Engineer: The target is L-rhamnose mutarotase from bacteria, an enzyme that interconverts the two ring forms of the sugar L-rhamnose. The binder is a nanobody, and residues are counted straight along each chain as shown.
Target sequence: MQRKAMVIGIKPECIEEYKKYHADPWPEVLECISKGNVKNFSIFIHGTILFGYFEYYGKNLQADMKKWGENKKMQEWWNIHIPMLEPLEKGKRDDGWIYMDEIFHSI
Starting binder: EVQLVESGGGLVQAGGSLRLSCAASGSISDAGLMGWYRQAPGKQRVVVASIYSDGDKKYSNSVKGRFTISRDNAKNTVYLQMNSLKPEDTAVYYCWLVFSPIKFYWGQGTQVTVSS

Here is the predicted structure of the unmutated complex.
Amino acid sequence: MQRKAMVIGIKPECIEEYKKYHADPWPEVLECISKGNVKNFSIFIHGTILFGYFEYYGKNLQADMKKWGENKKMQEWWNIHIPMLEPLEKGKRDDGWIYMDEIFHSI
Amino acid sequence: EVQLVESGGGLVQAGGSLRLSCAASGSISDAGLMGWYRQAPGKQRVVVASIYSDGDKKYSNSVKGRFTISRDNAKNTVYLQMNSLKPEDTAVYYCWLVFSPIKFYWGQGTQVTVSS
Repeated sequence: MQRKAMVIGIKPECIEEYKKYHADPWPEVLECISKGNVKNFSIFIHGTILFGYFEYYGKNLQADMKKWGENKKMQEWWNIHIPMLEPLEKGKRDDGWIYMDEIFHSI
Repeated sequence: EVQLVESGGGLVQAGGSLRLSCAASGSISDAGLMGWYRQAPGKQRVVVASIYSDGDKKYSNSVKGRFTISRDNAKNTVYLQMNSLKPEDTAVYYCWLVFSPIKFYWGQGTQVTVSS
């Protein structure tokens, strides 16, 4: 099992719409996440910073992510939401989310 | 990790055409969603064209019939053919690739300026 924490920016004008969608997510999106062996996926916001956390219980994250990418409802969800996001590190566009090191964990 | 480099922008007169290219440093064949968005100064980002994993394409109403998105998986490149350009199309154009909600990439952008 792997714990993943990550951060990204959001454009200020998109915050209310982003929250609205995530308050009532599409059932197909939730199903897709669950089938990808992901649990406890939460997104938190402070100002214009989004903080994401999830736990991965699968054996091959890349293979599970590929199946996510093949679902058309998931792709429609991304087409709406990813353009609302903004990288935190200007000039670094290798990844959207910035993954964080885990420095403490209590059972 | 995939880096995306846009090219093909520039200055063009209204009614003209440009072809944007987005070269990826890795394979694009497994991307679930790829596309182009643009941002003009003081304006919100707008997705202008997308390709879904099944090959379906979606365009914003403002560019339908004028812009065409395509991909060449052998060259790991996404294209945006822009015809009948208008001053309103002036913006920085960014390509993007999505493999999953936790793995996606943006390019640095290419400027398109359409003069009257």
How does the starting design sit?

Analyst: Everything said here about binding, structures and outcomes alike, comes from computed predictions, not from measurements. In the modelled complex, CDR2 works the polar side of the site: the binder's Tyr52 lies against the target's Lys72, Gln75 and Glu76, while Asp54 and Asp56 form salt bridges with Lys72. CDR3 covers the greasy side, with Trp96, Val98, Pro101, Ile102 and Phe104 among the target's Met65, Trp68, Trp78, Ile82 and Trp97. Two framework residues sit near like charges: the binder's Glu1 by the target's Asp95, and Arg45 by Lys11.

Engineer: The first round combines Ser53→Gly, Phe99→Pro and Phe104→Asp. Ser53 hydrogen-bonds with the target's Gln75, Phe99 only grazes Met65, Gly69 and Trp78, and Phe104 packs against Ile8, Ile82, Leu85, Gly96 and Trp97 while its backbone pairs with Gly96. Assume all of these are introduced. Is binding to the target predicted to drop?

Analyst: Yes, it is predicted to drop, and by a large margin, so the starting design remains the current lead. The model doesn't settle on a reliable placement, so no new contacts can be read. A likely contributor is the charge that Asp104 brings to a greasy pocket, but the round can't separate the substitutions.

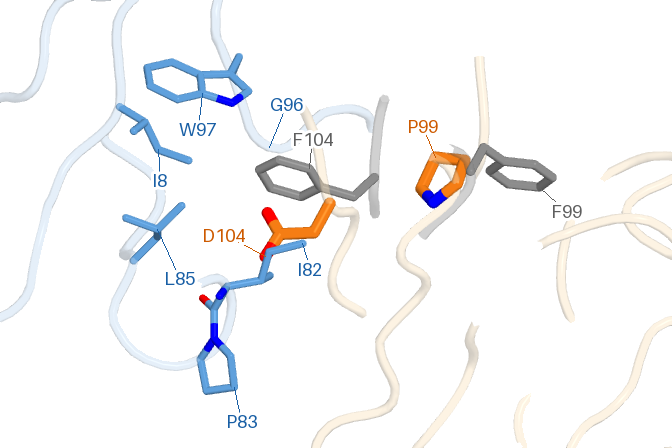
Phe104→Asp and Phe99→Pro laid onto the earlier design's pose, with the old side chains gray, the new ones orange and the target's Ile8, Ile82, Pro83, Leu85, Gly96 and Trp97 blue. Dashes in these pictures mark polar contacts in a single prediction; the discussion ignores those that don't recur across predictions.

Engineer: Next is a single substitution, Tyr52→Ser, which removes the ring lying on the target's Lys72, Gln75 and Glu76. How does this variant stack up against the current lead on binding?

Analyst: Behind it, by prediction, so Tyr52 stays. Ser52 keeps only a hydrogen bond to Lys72. Nearby, the binder's Leu33 and Ser50 lose their contacts with the target's Asn79, and Ser53 loses its backbone hydrogen bond to Gln75. Serine is probably too small to cover the surface that tyrosine covers.

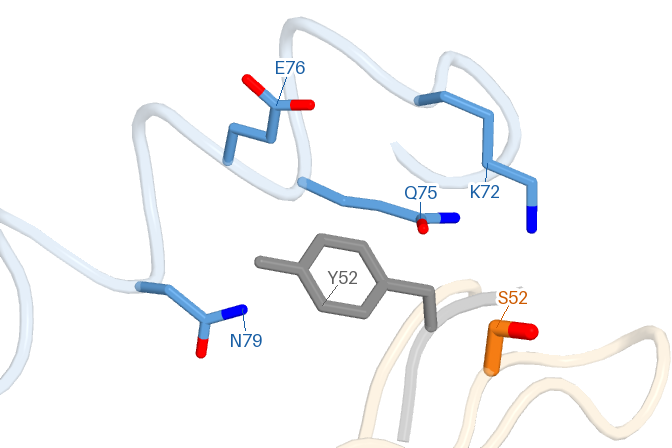
Tyr52→Ser beside the target's Lys72, Gln75, Glu76 and Asn79.

Engineer: This round pairs Ser50→Phe with Phe99→Leu. Ser50 hydrogen-bonds with the target's Asn79, and Phe99 still only grazes its neighbors. Is binding impaired by the pair?

Analyst: Yes, it is predicted to be badly impaired, and neither substitution is kept. The new contacts can't be read with any confidence. One plausible factor is size: phenylalanine is far bulkier than the serine it replaces, and it can't make that side chain's hydrogen bond. The share owed to Leu99 is unknown.

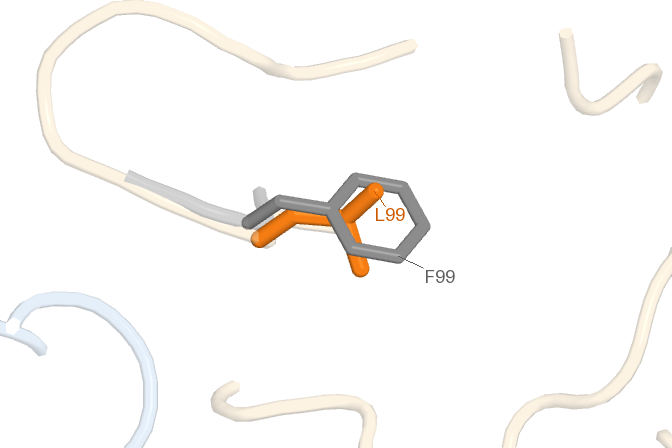
Phe99→Leu, with no target residue close enough to be drawn.

Engineer: Now Leu33→Val, Ser50→His and Asp54→Glu together. Leu33 packs on the target's Gln75, Trp78 and Asn79, Ser50 bonds with Asn79, and Asp54 holds Lys72 through a salt bridge. Does this variant bind the target less well than the current lead?

Analyst: Yes, less well, according to the prediction, and the lead is unchanged. Again the modelled interface is too uncertain to read. Glutamate keeps the negative charge, so lost charge is not the obvious cause. The larger side chain at position 50 may be part of it, but the round doesn't isolate it.

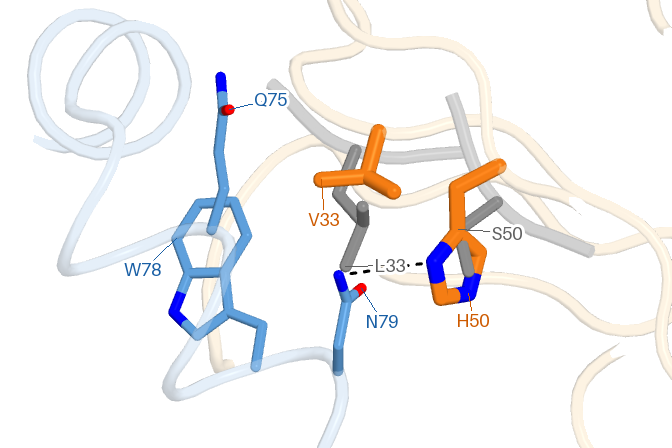
Leu33→Val and Ser50→His near the target's Gln75, Trp78 and Asn79.

Engineer: The next set trims side chains: Asp30→Asn, Val98→Ala and Ser100→Gly. Asp30 has a salt bridge with the target's Lys66, Val98 packs on Trp78 and Ile82, and Ser100 rests on Met65. Where does the variant land relative to the current lead?

Analyst: On par, by prediction, so the lead keeps its original residues. Asn30 has no lasting contact with the target, Ala98 just reaches Ile82, and Gly100 brushes Met65 and Trp78. The model also moves the binder's Glu1 and Arg45 away from the target's like-charged Asp95 and Lys11, which may offset the weaker packing.

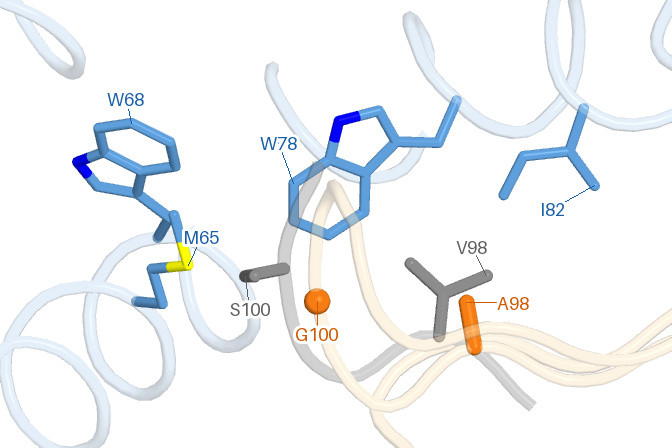
Ser100→Gly and Val98→Ala near the target's Met65, Trp68, Trp78 and Ile82.

Engineer: Asp30 and Tyr52 come up again, this time as Asp30→Lys with Tyr52→Asn. The old pair meets Lys66 on one side and Lys72, Gln75 and Glu76 on the other. Assume both are introduced. Is binding predicted to drop?

Analyst: Yes, it is predicted to drop, and both old residues stay. The new contacts are unresolved. Lys30 would bring a positive charge towards the target's own Lys66, and Asn52, like Ser52 before it, lacks the tyrosine's ring. Either could contribute.

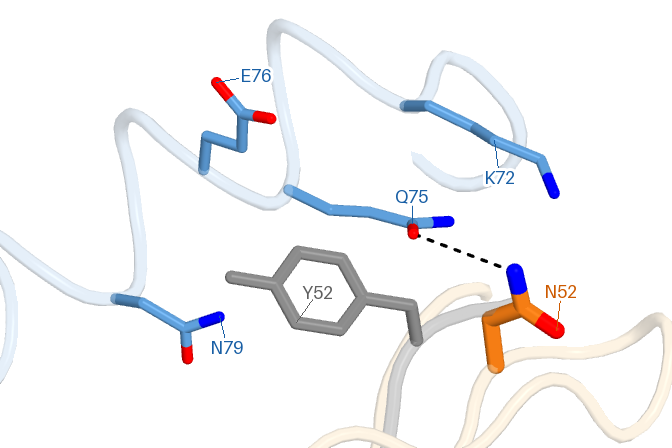
Tyr52→Asn near the target's Lys72, Gln75, Glu76 and Asn79.

Engineer: Ser100→Thr is tried alone. The serine packs on the target's Met65. How does this variant stack up against the current lead?

Analyst: Ahead of it, by prediction, so Thr100 is carried forward in a new lead. Thr100 still packs on Met65. Next to it, the backbone of the binder's Ile102 now pairs with that of Trp97, replacing backbone bonds that Pro101 and Ile102 made to Trp97 and Tyr99. Threonine's extra methyl group probably suits the greasy Met65, though the contact changes are modest.

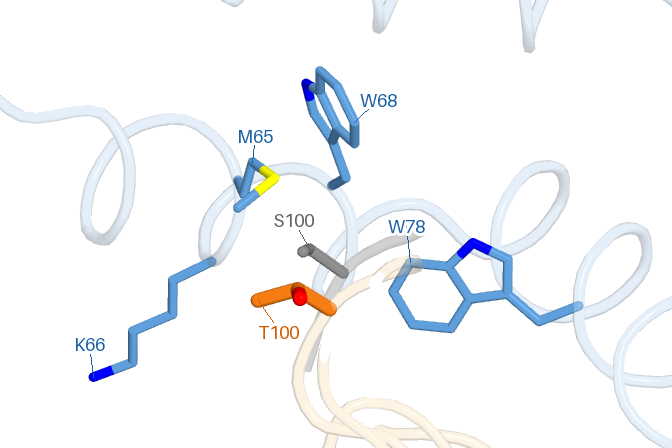
Ser100→Thr near the target's Met65, Lys66, Trp68 and Trp78.

Engineer: On top of Thr100 come Ser53→Asn, Ile102→Met and Phe104→Glu. Ser53 bonds with Gln75 and the backbone of Gly69. Ile102 packs among Met6, Phe54, Met65, Trp97 and Tyr99, and Phe104 fills the pocket around Ile82 and Trp97. Is binding impaired by this set?

Analyst: Yes, it is predicted to be impaired, and none of the set is kept. Asn53 holds on to Gln75, and Met102 shifts to Lys4, Leu61, Met65 and Tyr99. Glu104 merely skims Asp94, Gly96 and Trp97. Putting a charge where an aromatic ring packed is a likely cost, as it may have been with Asp104, but here too it comes with other changes.

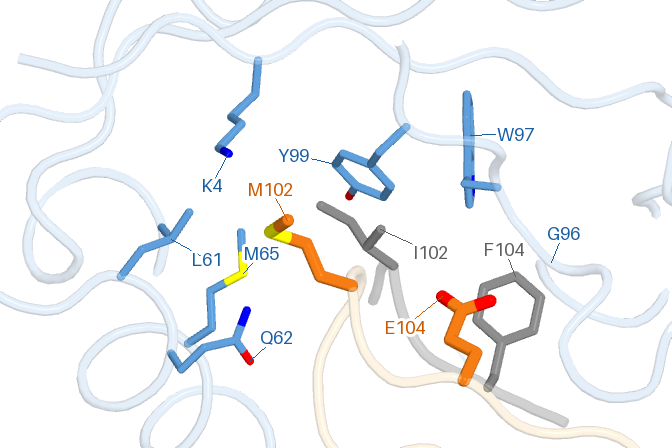
Ile102→Met and Phe104→Glu near the target's Lys4, Leu61, Gln62, Met65, Gly96, Trp97 and Tyr99.

Engineer: Val98→Leu is next, on its own. The valine packs on the target's Trp78 and Ile82. Does the variant bind the target less well than the current lead?

Analyst: No, just as well, by prediction, and the lead keeps Val98. Leu98 packs on the same Trp78 and Ile82. Elsewhere the binder's Gln39 gains a hydrogen bond to Glu13, while Ile102 loses its hold on Trp97. Both side chains are greasy and similar in size, which fits a level result.

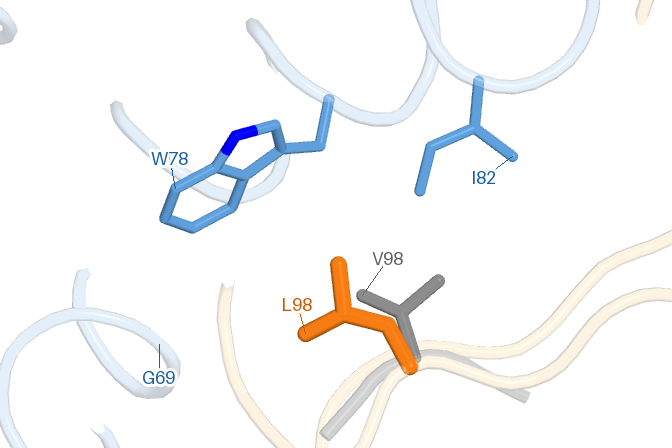
Val98→Leu near the target's Gly69, Trp78 and Ile82.

Engineer: Now Gly32→Val together with Lys103→Ile. Gly32 only brushes Gly69, Gln75 and Trp78, whereas Lys103 has a salt bridge with the target's Asp95. Where does this variant land relative to the current lead?

Analyst: Above it, by prediction. Val32 and Ile103 join Thr100 in the new lead. Val32 packs on Gly69 and Trp78, while Ile103 hardly meets the target, grazing Gln62. The salt bridge is gone, so the greasy contact made by Val32 may be what compensates, but the two substitutions are never tested apart.

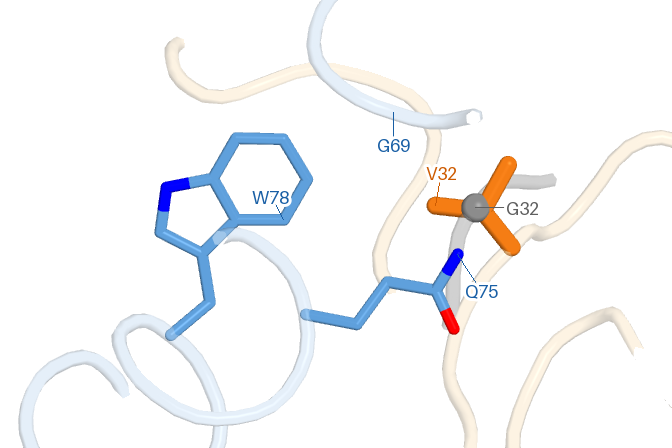
Gly32→Val near the target's Gly69, Gln75 and Trp78.

Engineer: Val98→Leu returns, now with Phe104→Ile and Tyr105→His. Val98 packs on Trp78 and Ile82, Phe104 on Ile8, Ile82, Leu85, Gly96 and Trp97, and Tyr105 on Asp94 and Asp95. Assume all are introduced. Is binding to the target predicted to drop?

Analyst: No, it is predicted to rise, and all of them are carried forward. Leu98 keeps its contacts. Ile104 packs only on Ile82 but keeps the backbone pairing with Gly96, and the side chain of His105 bonds to the backbone of Arg93. In the framework, the binder's Arg45 now forms a salt bridge with the target's Glu17 and packs on Cys14 instead of Lys11. That better charge match is a plausible reason, though the gain can't be assigned to any one substitution.

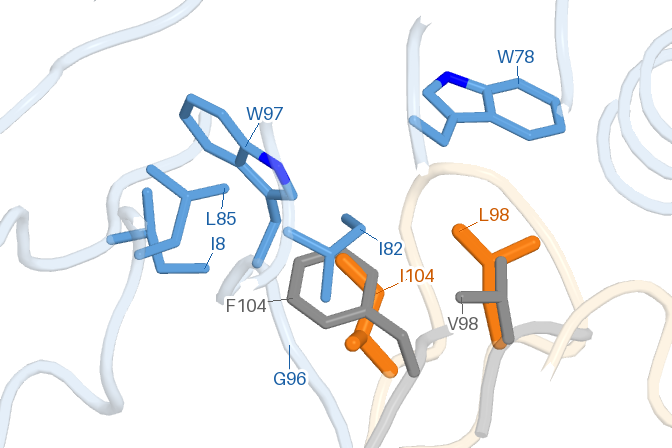
Phe104→Ile and Val98→Leu near the target's Ile8, Trp78, Ile82, Leu85, Gly96 and Trp97.

Engineer: Next, Leu33→Phe with Thr100→Val. Leu33 packs on Gln75, Trp78 and Asn79, and in this lead Thr100 lightly touches Gln62, Met65 and Lys66. How does the variant stack up against the current lead?

Analyst: Far behind it, by prediction, so Leu33 and Thr100 stay. Locally little looks amiss: Phe33 packs on Trp78, Asn79 and Ile82, and Val100 on Met65. The framework suffers, as Tyr37 loses its bond to the target's Lys11 and Gln39 its bond to Glu13. The bulkier Phe33 may disturb the fit, but the contacts don't fully explain so large a drop.

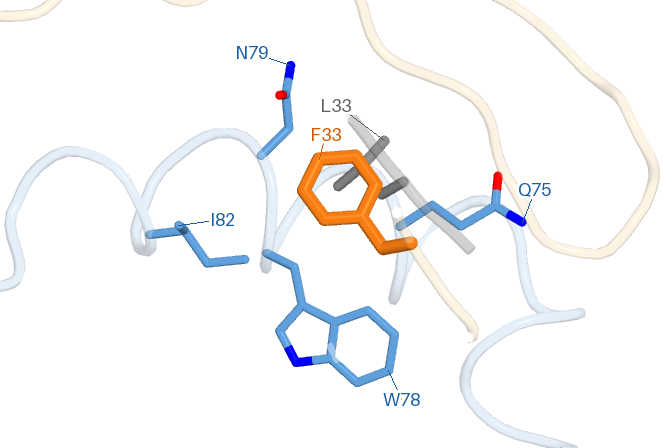
Leu33→Phe near the target's Gln75, Trp78, Asn79 and Ile82.

Engineer: This round joins Ser53→Arg and Pro101→Leu. Ser53 bonds with Gln75, and Pro101 packs on Met65, Trp68 and Trp78. Is binding impaired?

Analyst: Yes, severely, by prediction, and both are dropped. Yet Arg53 gains a salt bridge with the target's Glu70, and Leu101 packs on the same residues as the proline. What disappears is Arg45's salt bridge with Glu17, leaving that arginine near the like-charged Lys11. This may contribute, but it hardly accounts for the whole loss.

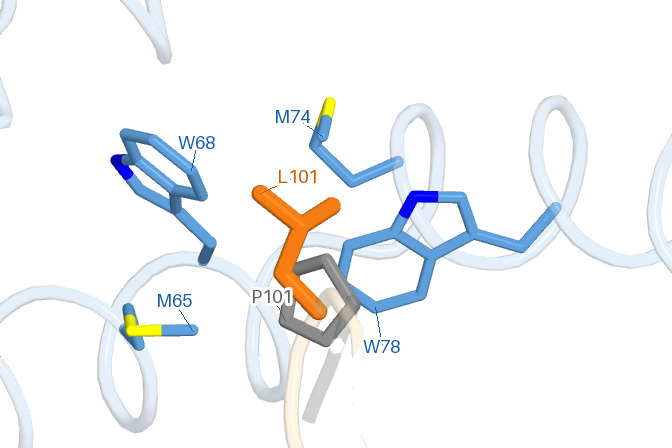
Pro101→Leu near the target's Met65, Trp68, Met74 and Trp78.

Engineer: Pro101→Tyr now comes with Ile104→Leu. The proline packs as before, and Ile104 sits on Ile82 with its backbone paired to Gly96. Does this variant bind the target less well than the current lead?

Analyst: Yes, much less well, by prediction, and the lead stands. Tyr101 packs on Trp68, Met74 and Trp78 and adds hydrogen bonds, including one to Trp77. Leu104 reaches Trp78 as well as Ile82 and keeps the Gly96 pairing. Framework contacts from Tyr37 and Gln39 are lost. Tyrosine's bulk may force a poorer overall fit, since the local contacts alone look richer.

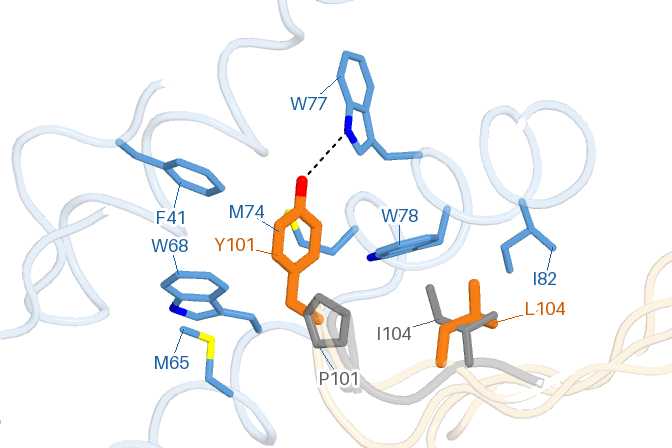
Pro101→Tyr and Ile104→Leu near the target's Phe41, Met65, Trp68, Met74, Trp77, Trp78 and Ile82.

Engineer: Tyr52→Thr, Asp56→Phe and Leu98→Ser arrive together. Tyr52 covers Lys72, Gln75 and Glu76, Asp56 has a salt bridge with Lys72, and Leu98 packs on Trp78 and Ile82. Where does the variant land?

Analyst: Far below the current lead, by prediction, so all the old residues remain. No dependable new contacts emerge. The set gives up a ring, an acid facing a lysine and a greasy side chain facing greasy residues. Any of these losses could matter, and they can't be ranked here.

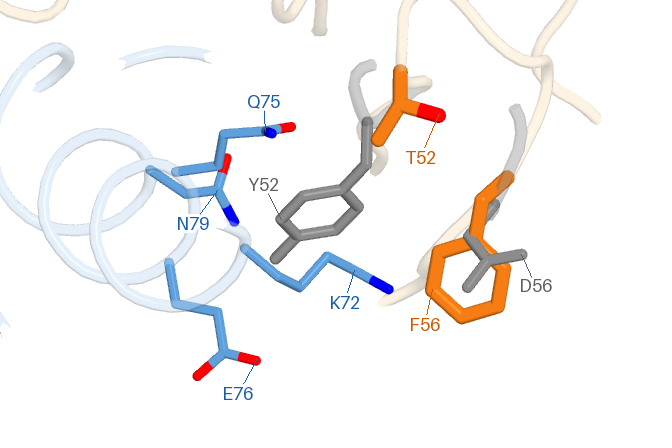
Tyr52→Thr and Asp56→Phe laid onto the earlier design's pose, near the target's Lys72, Gln75, Glu76 and Asn79.

Engineer: Another combination: Leu33→His, Pro101→Val and Ile102→Leu. Leu33 and Pro101 share Trp78, and Ile102 packs on Met6, Met65, Trp97 and Tyr99 while its backbone pairs with Trp97. Assume these are introduced. Is binding predicted to drop?

Analyst: Yes, it is predicted to drop, and nothing is carried forward. His33 bonds with Asn79 and packs on Gln75 but no longer on Trp78. Val101 keeps the proline's packing. Leu102 moves to Phe54, Leu61, Met65 and Tyr99, giving up Trp97. The more polar His33 may suit Trp78 less well than leucine, though the other changes may weigh as much.

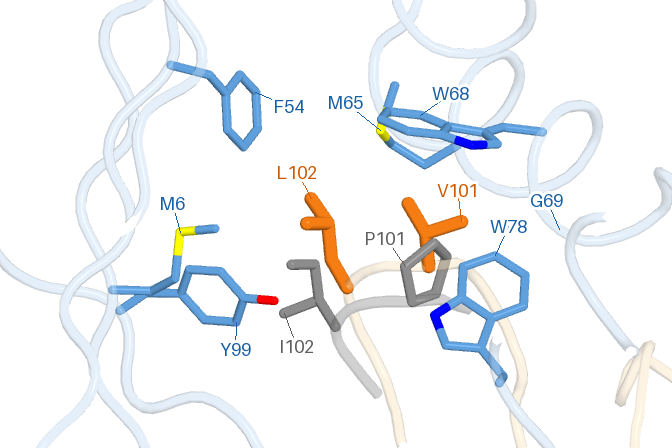
Ile102→Leu and Pro101→Val near the target's Met6, Phe54, Met65, Trp68, Gly69, Trp78 and Tyr99.

Engineer: Ile103→Pro is a lone substitution, at a residue that barely reaches the target's Asp95. How does it stack up against the current lead?

Analyst: Far behind it, by prediction, so Ile103 stays. Pro103 has no lasting contact of its own, but its surroundings change. Ile102 loses its backbone pairing with Trp97, and Arg45 trades its salt bridge with Glu17 for a place beside Lys11. That unfavorable charge swap is a likely part of the loss.

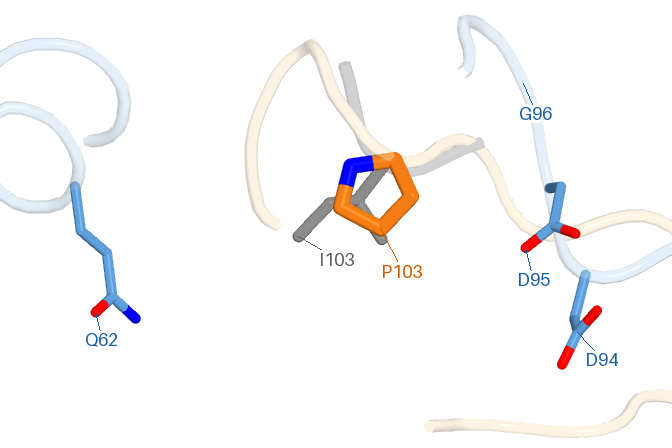
Ile103→Pro near the target's Gln62, Asp94, Asp95 and Gly96.

Engineer: Asp30→Trp, also alone. In this lead Asp30 only skims the target's Lys66. Is binding impaired?

Analyst: Yes, strongly, by prediction, and Asp30 is kept. Trp30 finds no steady partner on the target, and the framework bonds from Tyr37 to Lys11 and from Gln39 to Glu13 vanish. A large aromatic side chain without a place to pack is a plausible problem, though the contacts don't explain the full size of the drop.

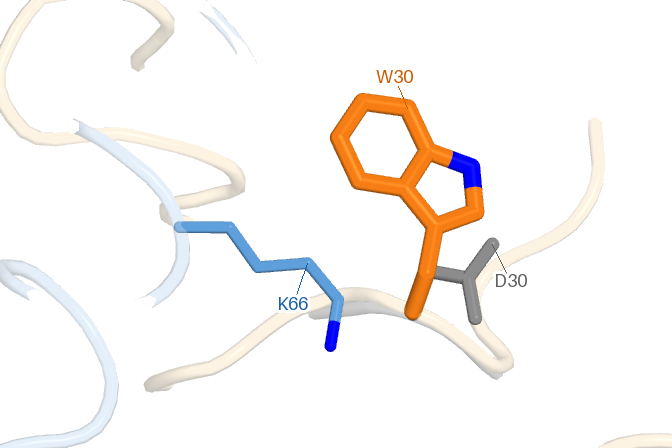
Asp30→Trp near the target's Lys66.

Engineer: Then Leu33→Gly, Asp54→Glu and Ile102→Phe. Leu33 packs on Gln75, Trp78 and Asn79, Asp54 has its salt bridge with Lys72, and Ile102 sits among Met6, Met65, Trp97 and Tyr99. Does this variant bind less well than the current lead?

Analyst: No, just as well, by prediction, so the lead is not replaced. Gly33 makes no steady contact, and Glu54 ends up beside the like-charged Glu70. Phe102, however, packs on Met6, Phe41, Phe54, Met65 and Trp97 and keeps the backbone pairing. Its larger greasy surface may offset the losses.

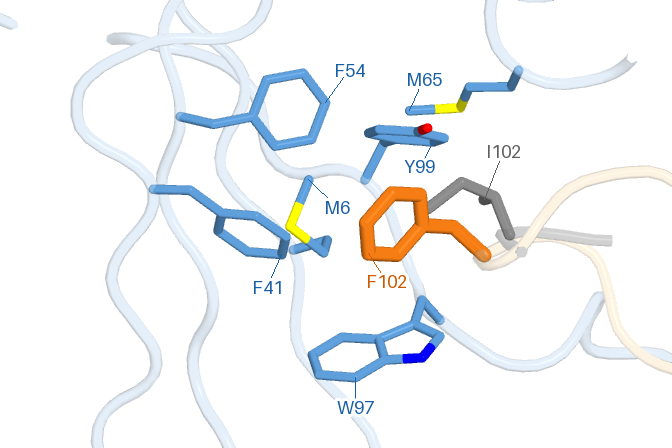
Ile102→Phe near the target's Met6, Phe41, Phe54, Met65, Trp97 and Tyr99.

Engineer: So which design finishes as the overall best, and how does it compare with the start?

Analyst: It is the lead set by the round that introduced Leu98, Ile104 and His105, on top of Val32, Thr100 and Ile103. It is predicted to bind far better than the starting design, with a confidently modelled interface.
Final design: EVQLVESGGGLVQAGGSLRLSCAASGSISDAVLMGWYRQAPGKQRVVVASIYSDGDKKYSNSVKGRFTISRDNAKNTVYLQMNSLKPEDTAVYYCWLLFTPIIIHWGQGTQVTVSS

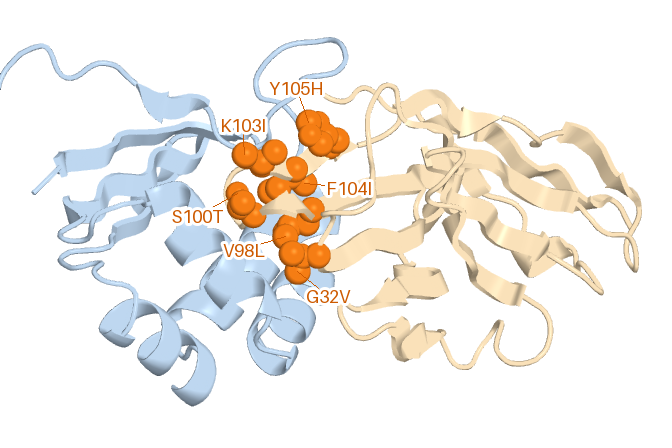
The whole final complex, with the target pale blue, the binder pale orange and the side chains that differ from the start as orange spheres.

Engineer: What, then, does this target want from a binder?

Analyst: The predictions favor a polar CDR2 beside a greasy CDR3. At position 52 they favor tyrosine over the target's Lys72, Gln75 and Glu76: serine alone loses, and asparagine and threonine appear only in losing sets. Acids at 54 and 56 suit Lys72, though the evidence there comes from combinations. Small serines at 50 and 53 look safest, since every replacement tried sits in a losing set.

In CDR3, position 98 wants a greasy side chain against Trp78 and Ile82; valine and leucine are level when compared directly. Threonine at 100 is the clearest single gain. Proline at 101 and isoleucine at 102 are sensible to keep, although phenylalanine at 102 features in a level set. Position 104 favors a greasy residue near Ile82, as both acids tried there fall in losing sets, but even leucine appears in one.

In CDR1, valine at 32 belongs to a winning pair. Leucine at 33 packs well, but a level set does without it, so its importance is unsettled. The predictions advise against tryptophan at 30 and proline at 103, each of which loses heavily alone. It is also worth watching the framework: the best design places the binder's Arg45 by the target's Glu17 rather than Lys11, and several losing variants give that up, even where the contacts at the changed residue look good.